Reshaping a nanobody against an Evansella SRPBCC protein

Our starting design is a nanobody set against a largely helical patch of an SRPBCC family protein from Evansella. Structures and binding outcomes here are all predictions from modelling, not measurements.

Target: MAKGRFEYKTVIKKDRRLVWDFFSDPANLQKITSFPRVQVIRDSEQEERIKIKLNFFLFRITWYAVITEKRDQDYFIDEGDNLPFPLRHWKHTHQFESSGTGTIMTDKVEYRAFAPDFLVKMMLILMFKSREKKIRSIFRWI

Starting nanobody: QVQLQESGGGLVQPGGSLRLSCAASGTDDAGLIAGWYRQAPGKERELVASIIPKGRLKYAESVEGRFTISRDNVKNTLYLQMNSLKPEDTAMYYCRDYFTESWGQGTQVTVSS

In silico complex, binder last:
């Protein structure tokens, strides 16, 4: 069983309030993820529990994300619930920090999985790099 | 591929009004049409108005108080109400879909006596 930590920093040349408002809305996360394709479905019984369908090229998986901590403009944390095999643990911290006229967004992921660690990290790098390109393009014109 | 269709442009006298519309066609549902831009002959394309996260509105200083941006999320249509038009508002007006990063074809607005 692999257990690991992963960190990815994205610099966005916009103020922290704007960046926070964008990323704290789950619908926007759906629109910025090119691979895997993401569908966000709100759980009507628990607003902080979000059903996420991931569509990889060859298969689909469903997972639930629960917001466990949130502090305006500072950070929020989501944790996996009913995680699909091979994931056993998933904690994702979204941290926002002002830097000059811009914002540094840090994604910190803690995970446990029945999978080779290098494959998990490679998937995470690809996902966050793809996401970063989309983010930069969107924020250029906002 | 998203194709954006601007409409509502035309020739109008100074002090007049026009309402521009921007609708998506031939699209998947991934887009967000949230901004109007304009380009006058020999000038750079510039922001006119946009809707930013949490529904806040952003306007160019030159159109302050005269133009109003709005969006119908059901129809996925973006509007620009232009009042008290001036000759310097003469330009090709474009809308933009932020998530698919598409531009519209443009609609000409000409303000002259």
């Amino acid at each position: 069983m692999a257990k690991g930590r992963f960190e990815y920093k994205t610099v966005i040349k916009k103020d922290r309030r704007l960046v926070w408002d964008f990323f704290s809305d789950p619908a926007n996360l759906q629109k910025i993820t090119s691979f895997p394709r993401v569908q966000v479905i709100r759980d009507s019984e628990q607003e902080e529990r979000i059903k996420i369908k991931l569509n990889f090229f060859l298969f689909r998986i469903t997972w639930y994300a629960v917001i466990t901590e949130k502090r305006d403009q500072d950070y929020f944390i989501d944790e996996g619930d009913n995680l699909p095999f091979p994931l056993r643990h998933w904690k994702h911290t979204h941290q926002f920090e002002s830097s000059g006229t811009g914002t540094i967004m840090t994604d910190k992921v803690e995970y446990r999985a029945f999978a080779p660690d290098f494959l998990v990290k490679m998937m995470l790098i690809l996902m966050f790099k793809s996401r970063e390109k989309k983010i930069r393009s969107i924020f250029r014109w906002i | 591929q998203v194709q954006l269709q601007e409409s509502g442009g035309g020739l109008v006298q100074p002090g007049g009004s026009l309402r521009l519309s921007c609708a998506a066609s031939g699209t998947d549902d991934a887009g967000l049409i949230a901004g109007w831009y304009r380009q006058a002959p020999g000038k750079e394309r510039e922001l006119v108005a946009s809707i930013i996260p949490k529904g806040r509105l952003k306007y160019a200083e030159s159109v302050e108080g005269r133009f109003t941006i709005s969006r119908d999320n059901v129809k996925n249509t973006l509007y620009l109400q232009m009042n008290s038009l001036k000759p310097e508002d003469t330009a090709m007006y474009y809308c933009r879909d932020y998530f698919t990063e598409s531009w519209g074809q443009g609609t000409q607005v000409t303000v002259s006596s």

Numbering runs sequentially along each chain, not by an antibody scheme. The binder's Tyr37, Arg96, Tyr98 and Trp103 gather around target Trp141, while CDR3's Phe99 lies against target Phe22, Lys31 and Ile138. In CDR2, Pro53 rests on the helix bearing target Leu18, Asp21 and Phe22, and Arg56 forms a salt bridge with that aspartate.

Each trial changes the binder and is compared with the current lead, initially this design.

Trial 1. Asp29 in CDR1 grazes target Lys31, and Arg96 in CDR3 leans on target Trp141. How would a binder carrying Asp29Ile and Arg96Glu fare? Result: likely far worse, by prediction. The model finds no reliable placement. Glutamate may suit the tryptophan ring less than arginine's long, cationic side chain, but either change could be responsible.

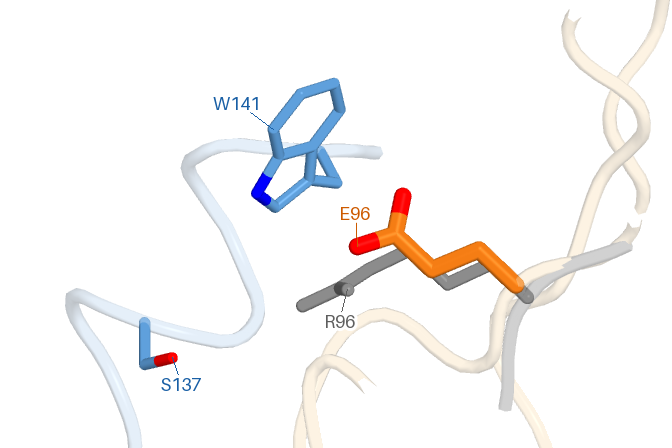
Arg96Glu near target Ser137 and Trp141, laid onto the earlier pose, with the old side chain gray, the new one orange and target residues blue. In every panel, a dashed line is a polar contact in that particular model; the discussion ignores those that don't recur across predictions.

Trial 2. Glu101 in CDR3 hydrogen-bonds to target Ser137. Does Glu101Tyr raise, lower or preserve binding? Result: it lowers predicted binding sharply, leaving the pose uncertain. A bulky ring probably cannot reproduce the carboxylate's hydrogen bond in the same space.

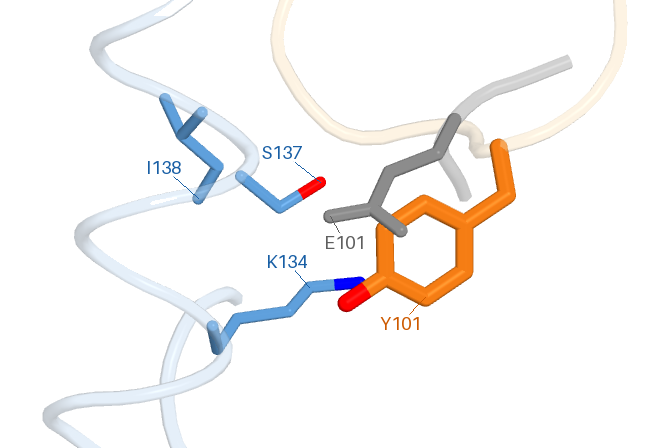
Glu101Tyr with target Lys134, Ser137 and Ile138.

Trial 3. Ala30 in CDR1 brushes target Lys31, and Arg96 contacts target Trp141. Is binding diminished by Ala30Val with Arg96Asn? Result: yes, greatly, the model predicts, with no dependable pose. Both pairs that remove Arg96 fare badly, suggesting that its reach matters, though neither isolates it.

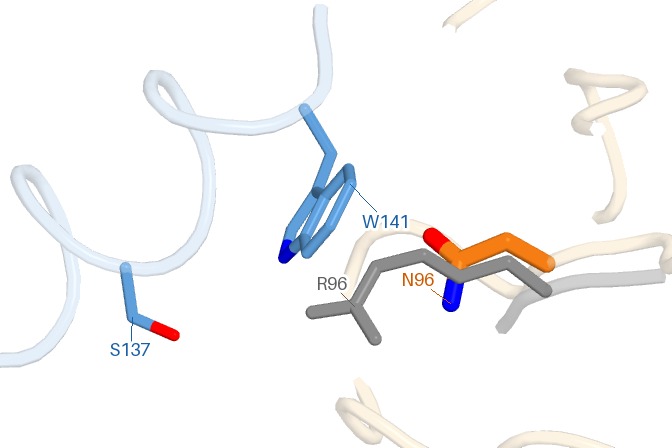
Arg96Asn with target Ser137 and Trp141.

Trial 4. Ala30Ser adds a hydroxyl to the alanine brushing target Lys31. Is binding stronger or weaker? Result: neither; it is predicted to be about equal. Serine hydrogen-bonds to the lysine through both backbone and side chain, but these bonds may merely replace ones to water. The starting design remains the current lead.

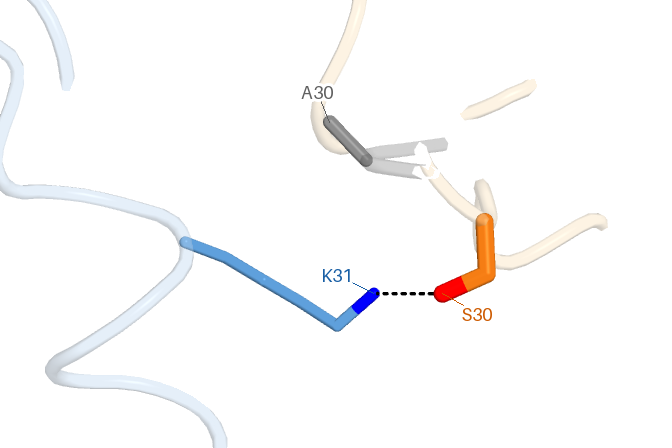
Ala30Ser beside target Lys31.

Trial 5. The binder's Gly31, in CDR1, only skims target Lys31. How would Gly31His fare? Result: likely on par in predicted binding, and it is not kept. Histidine makes equally faint contact. Binder Asp29 gains a salt bridge to the lysine, without evident benefit.

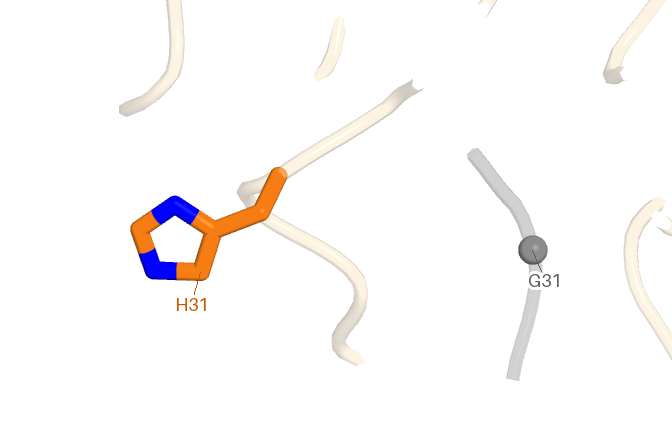
Gly31His, with the old binder laid onto the new pose and no target residue close enough to draw.

Trial 6. Ala30 lies at the edge of target Lys31, while Pro53 nestles against target Leu18, Asp21 and Phe22. Do Ala30Ser and Pro53Val together raise, lower or preserve binding? Result: they lower it steeply in the prediction, and no trustworthy pose emerges. Ala30Ser alone is neutral, which points to the valine. It is hydrophobic but lacks the ring that probably holds this loop in shape.

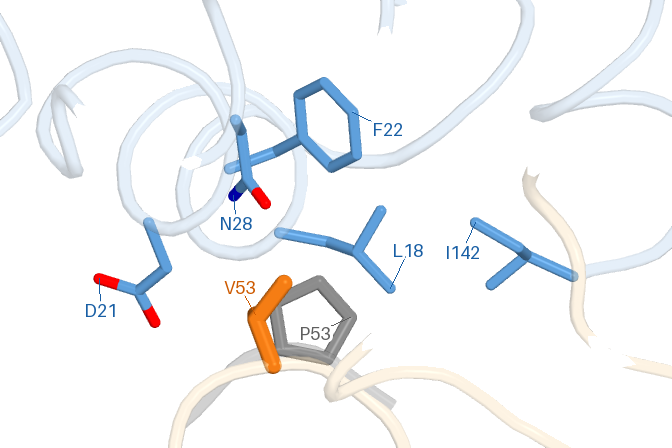
Pro53Val with target Leu18, Asp21, Phe22, Asn28 and Ile142.

Trial 7. Asp28 in CDR1 has no consistent contact with the target. Is binding diminished by Asp28Thr? Result: no, predicted binding is about the same. Threonine also stays clear, so the lost charge seems to matter little. The change is not kept.

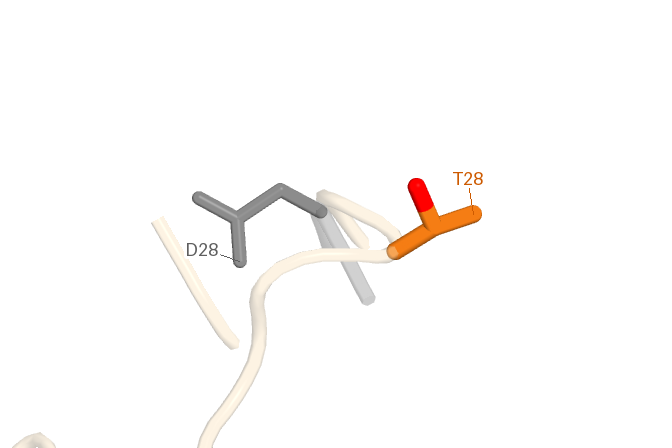
Asp28Thr, with the old binder laid onto the new pose and no target residue in range.

Trial 8. Ile33 in CDR1 makes no lasting target contact. Is the Ile33Leu variant stronger or weaker? Result: stronger, as modelled. Leucine meets target Phe22, perhaps because branching farther from the backbone brings its methyl groups within reach of the ring. This becomes the current lead.

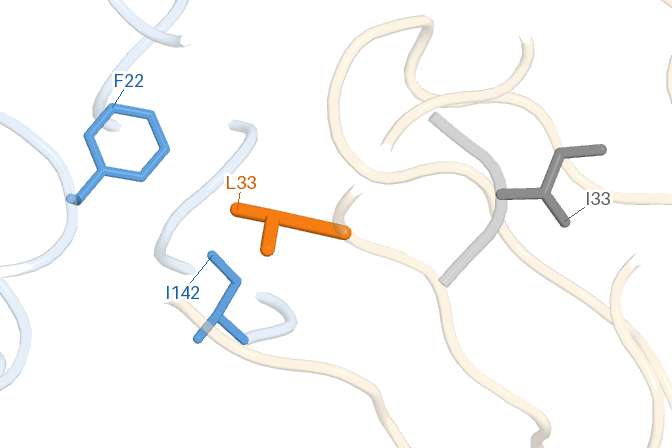
Ile33Leu with target Phe22 and Ile142, the old binder laid onto the new pose.

Trial 9. Pro53 sits against target Leu18, Asp21 and Phe22. How would Pro53Ala fare against the current lead? Result: likely worse, the model says. Alanine contacts target Asp25 instead, and binder Lys54 leaves Asp21 to make a backbone hydrogen bond with Asp25. The loop appears to slide along the helix, giving up proline's hydrophobic contacts.

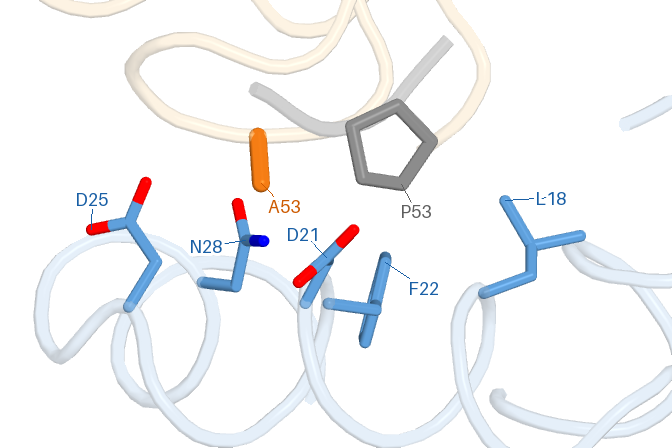
Pro53Ala with target Leu18, Asp21, Phe22, Asp25 and Asn28.

Trial 10. Leu33 touches target Phe22, and Arg56 pairs with target Asp21. Do Leu33Ile and Arg56Asn raise, lower or preserve binding? Result: they lower predicted binding severely, with no convincing pose. The starting design is placed well despite having Ile33, so suspicion falls mainly on the short, neutral asparagine, which cannot form the salt bridge.

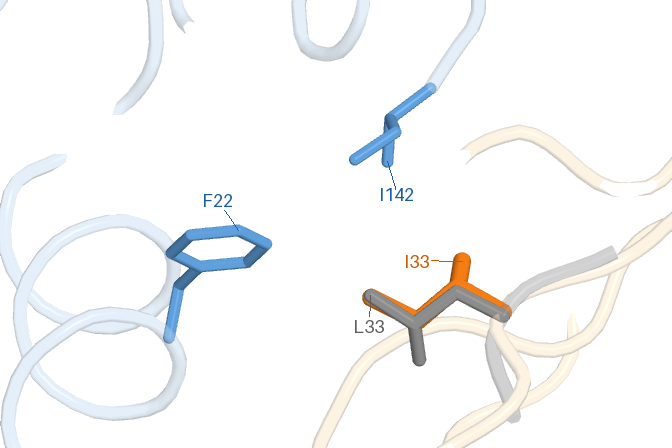
Leu33Ile with target Phe22 and Ile142.

Trial 11. In the current lead, Lys58 of CDR2 only grazes target Ile142. Is binding diminished by Lys58Tyr? Result: yes, heavily, in the model, which cannot settle on a placement. So slight a contact does not explain the drop, though a rigid ring might crowd this edge.

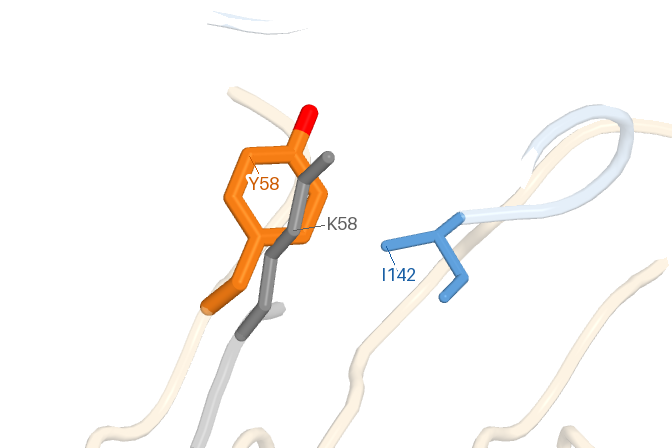
Lys58Tyr beside target Ile142.

Trial 12. Lys54 in CDR2 lies along target Asp21, and Tyr98 in CDR3 presses against target Trp141 and Ile142. With Lys54His and Tyr98Ser, is binding stronger or weaker? Result: predicted to be much weaker, with the pose unresolved. Losing an aromatic ring beside the tryptophan is a plausible cause, but the histidine may share the blame.

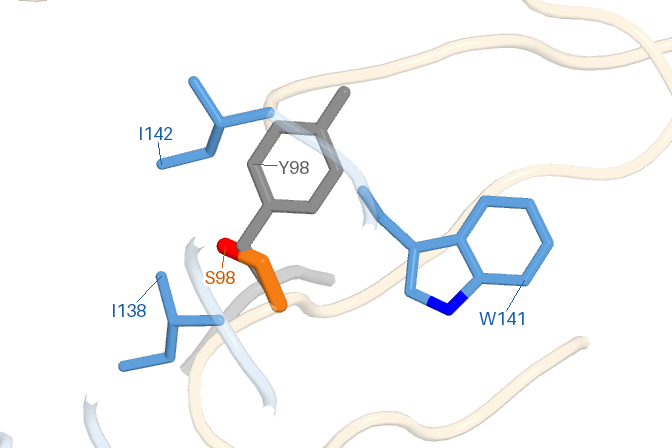
Tyr98Ser with target Ile138, Trp141 and Ile142, the variant laid onto the earlier pose.

Trial 13. Pro53 covers target Leu18, Asp21 and Phe22, and Lys54 also touches that aspartate. How would Pro53Ser with Lys54Thr fare? Result: likely far worse, as computed. Serine hydrogen-bonds to the backbone of target Asp21 and threonine to target Asp25, while binder Leu33 loses target Phe22. The shift resembles that with Pro53Ala, and the new polar bonds apparently fail to repay the lost fit.

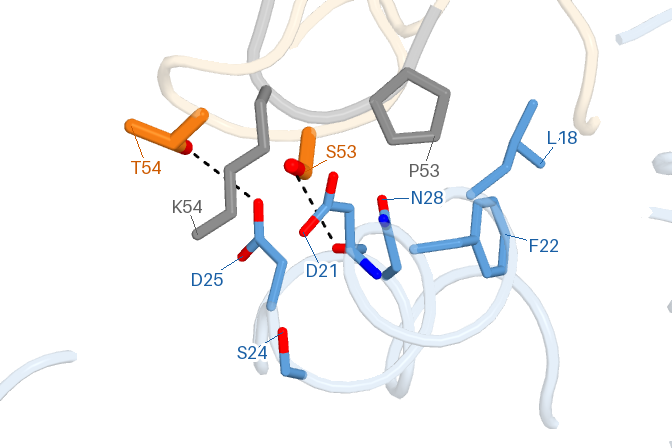
Pro53Ser and Lys54Thr with target Leu18, Asp21, Phe22, Ser24, Asp25 and Asn28.

Trial 14. In the current lead, Phe99 fits among target Phe22, Asn28, Lys31 and Ile138. Does Phe99Ala raise, lower or preserve binding? Result: it lowers predicted binding by a wide margin. Alanine retains the Lys31 contact and a backbone hydrogen bond to target Lys134, but loses the rest. A methyl group probably leaves this largely hydrophobic pocket unfilled.

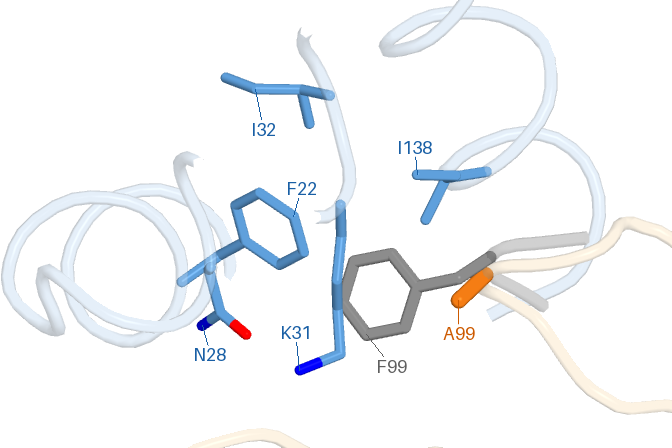
Phe99Ala with target Phe22, Asn28, Lys31, Ile32 and Ile138.

Trial 15. The binder's Gly31 has no regular target contact in the current lead. Is binding diminished by Gly31Leu? Result: no, the prediction is that it is enhanced. Leucine makes no steady contact either, but binder Asp29 gains a backbone hydrogen bond to target Lys31. Leucine may favor a useful loop shape, though histidine here was neutral in the starting design, so simply replacing glycine seems insufficient. This becomes the current lead.

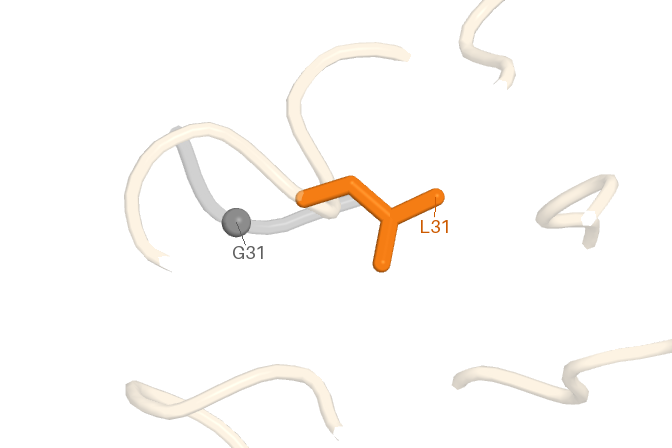
Gly31Leu, with no target residue near enough to show.

Trial 16. The binder's Leu32, in CDR1, brushes target Lys31, and Lys54 rests against target Asp21. With Leu32Ser and Lys54Gly, is binding stronger or weaker? Result: stronger, by prediction, and both changes are kept. Serine hydrogen-bonds to the lysine, while glycine hardly reaches the aspartate. The hydroxyl may suit its charged neighbor, or glycine may ease the turn after Pro53; their contributions cannot be separated.

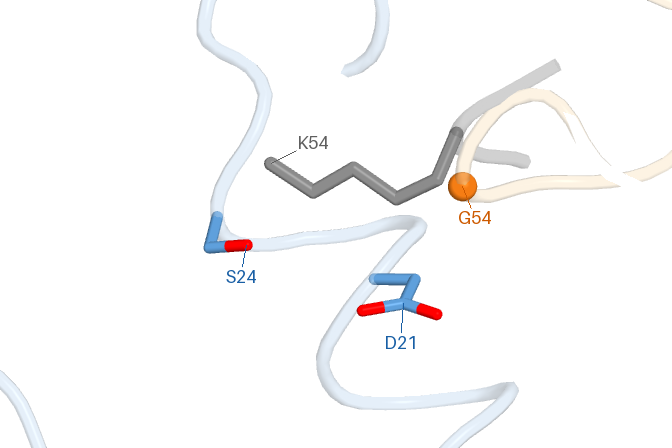
Lys54Gly with target Asp21 and Ser24.

The best design overall carries Gly31Leu, Leu32Ser, Ile33Leu and Lys54Gly. It has a confidently modelled interface and is predicted to bind far better than the start.

Final nanobody: QVQLQESGGGLVQPGGSLRLSCAASGTDDALSLAGWYRQAPGKERELVASIIPGGRLKYAESVEGRFTISRDNVKNTLYLQMNSLKPEDTAMYYCRDYFTESWGQGTQVTVSS

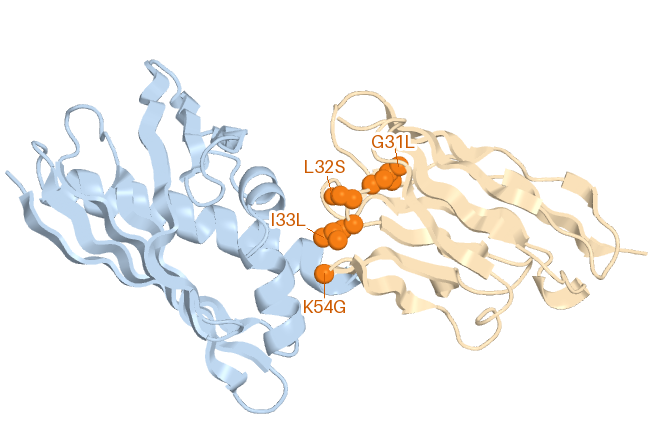
The final complex, target pale blue and binder pale orange, with side chains that differ from the start as orange spheres.

What does this target want? The predictions favor hydrophobic cover around its Phe22: a large aromatic at binder position 99, proline at 53 and leucine at 33. They favor keeping Arg56 opposite target Asp21, Glu101 at target Ser137, and Arg96 and Tyr98 with the framework aromatics around target Trp141, though the evidence for 56, 96 and 98 comes from paired changes. In CDR1, the favored design has Leu31, with Asp29 and Ser32 as polar partners for target Lys31.

The predictions argue against shrinking Phe99, replacing Pro53 or putting tyrosine at 58 or 101. Extra hydrogen bonds alone do not reliably help, especially when they come at the cost of the fit around target Phe22.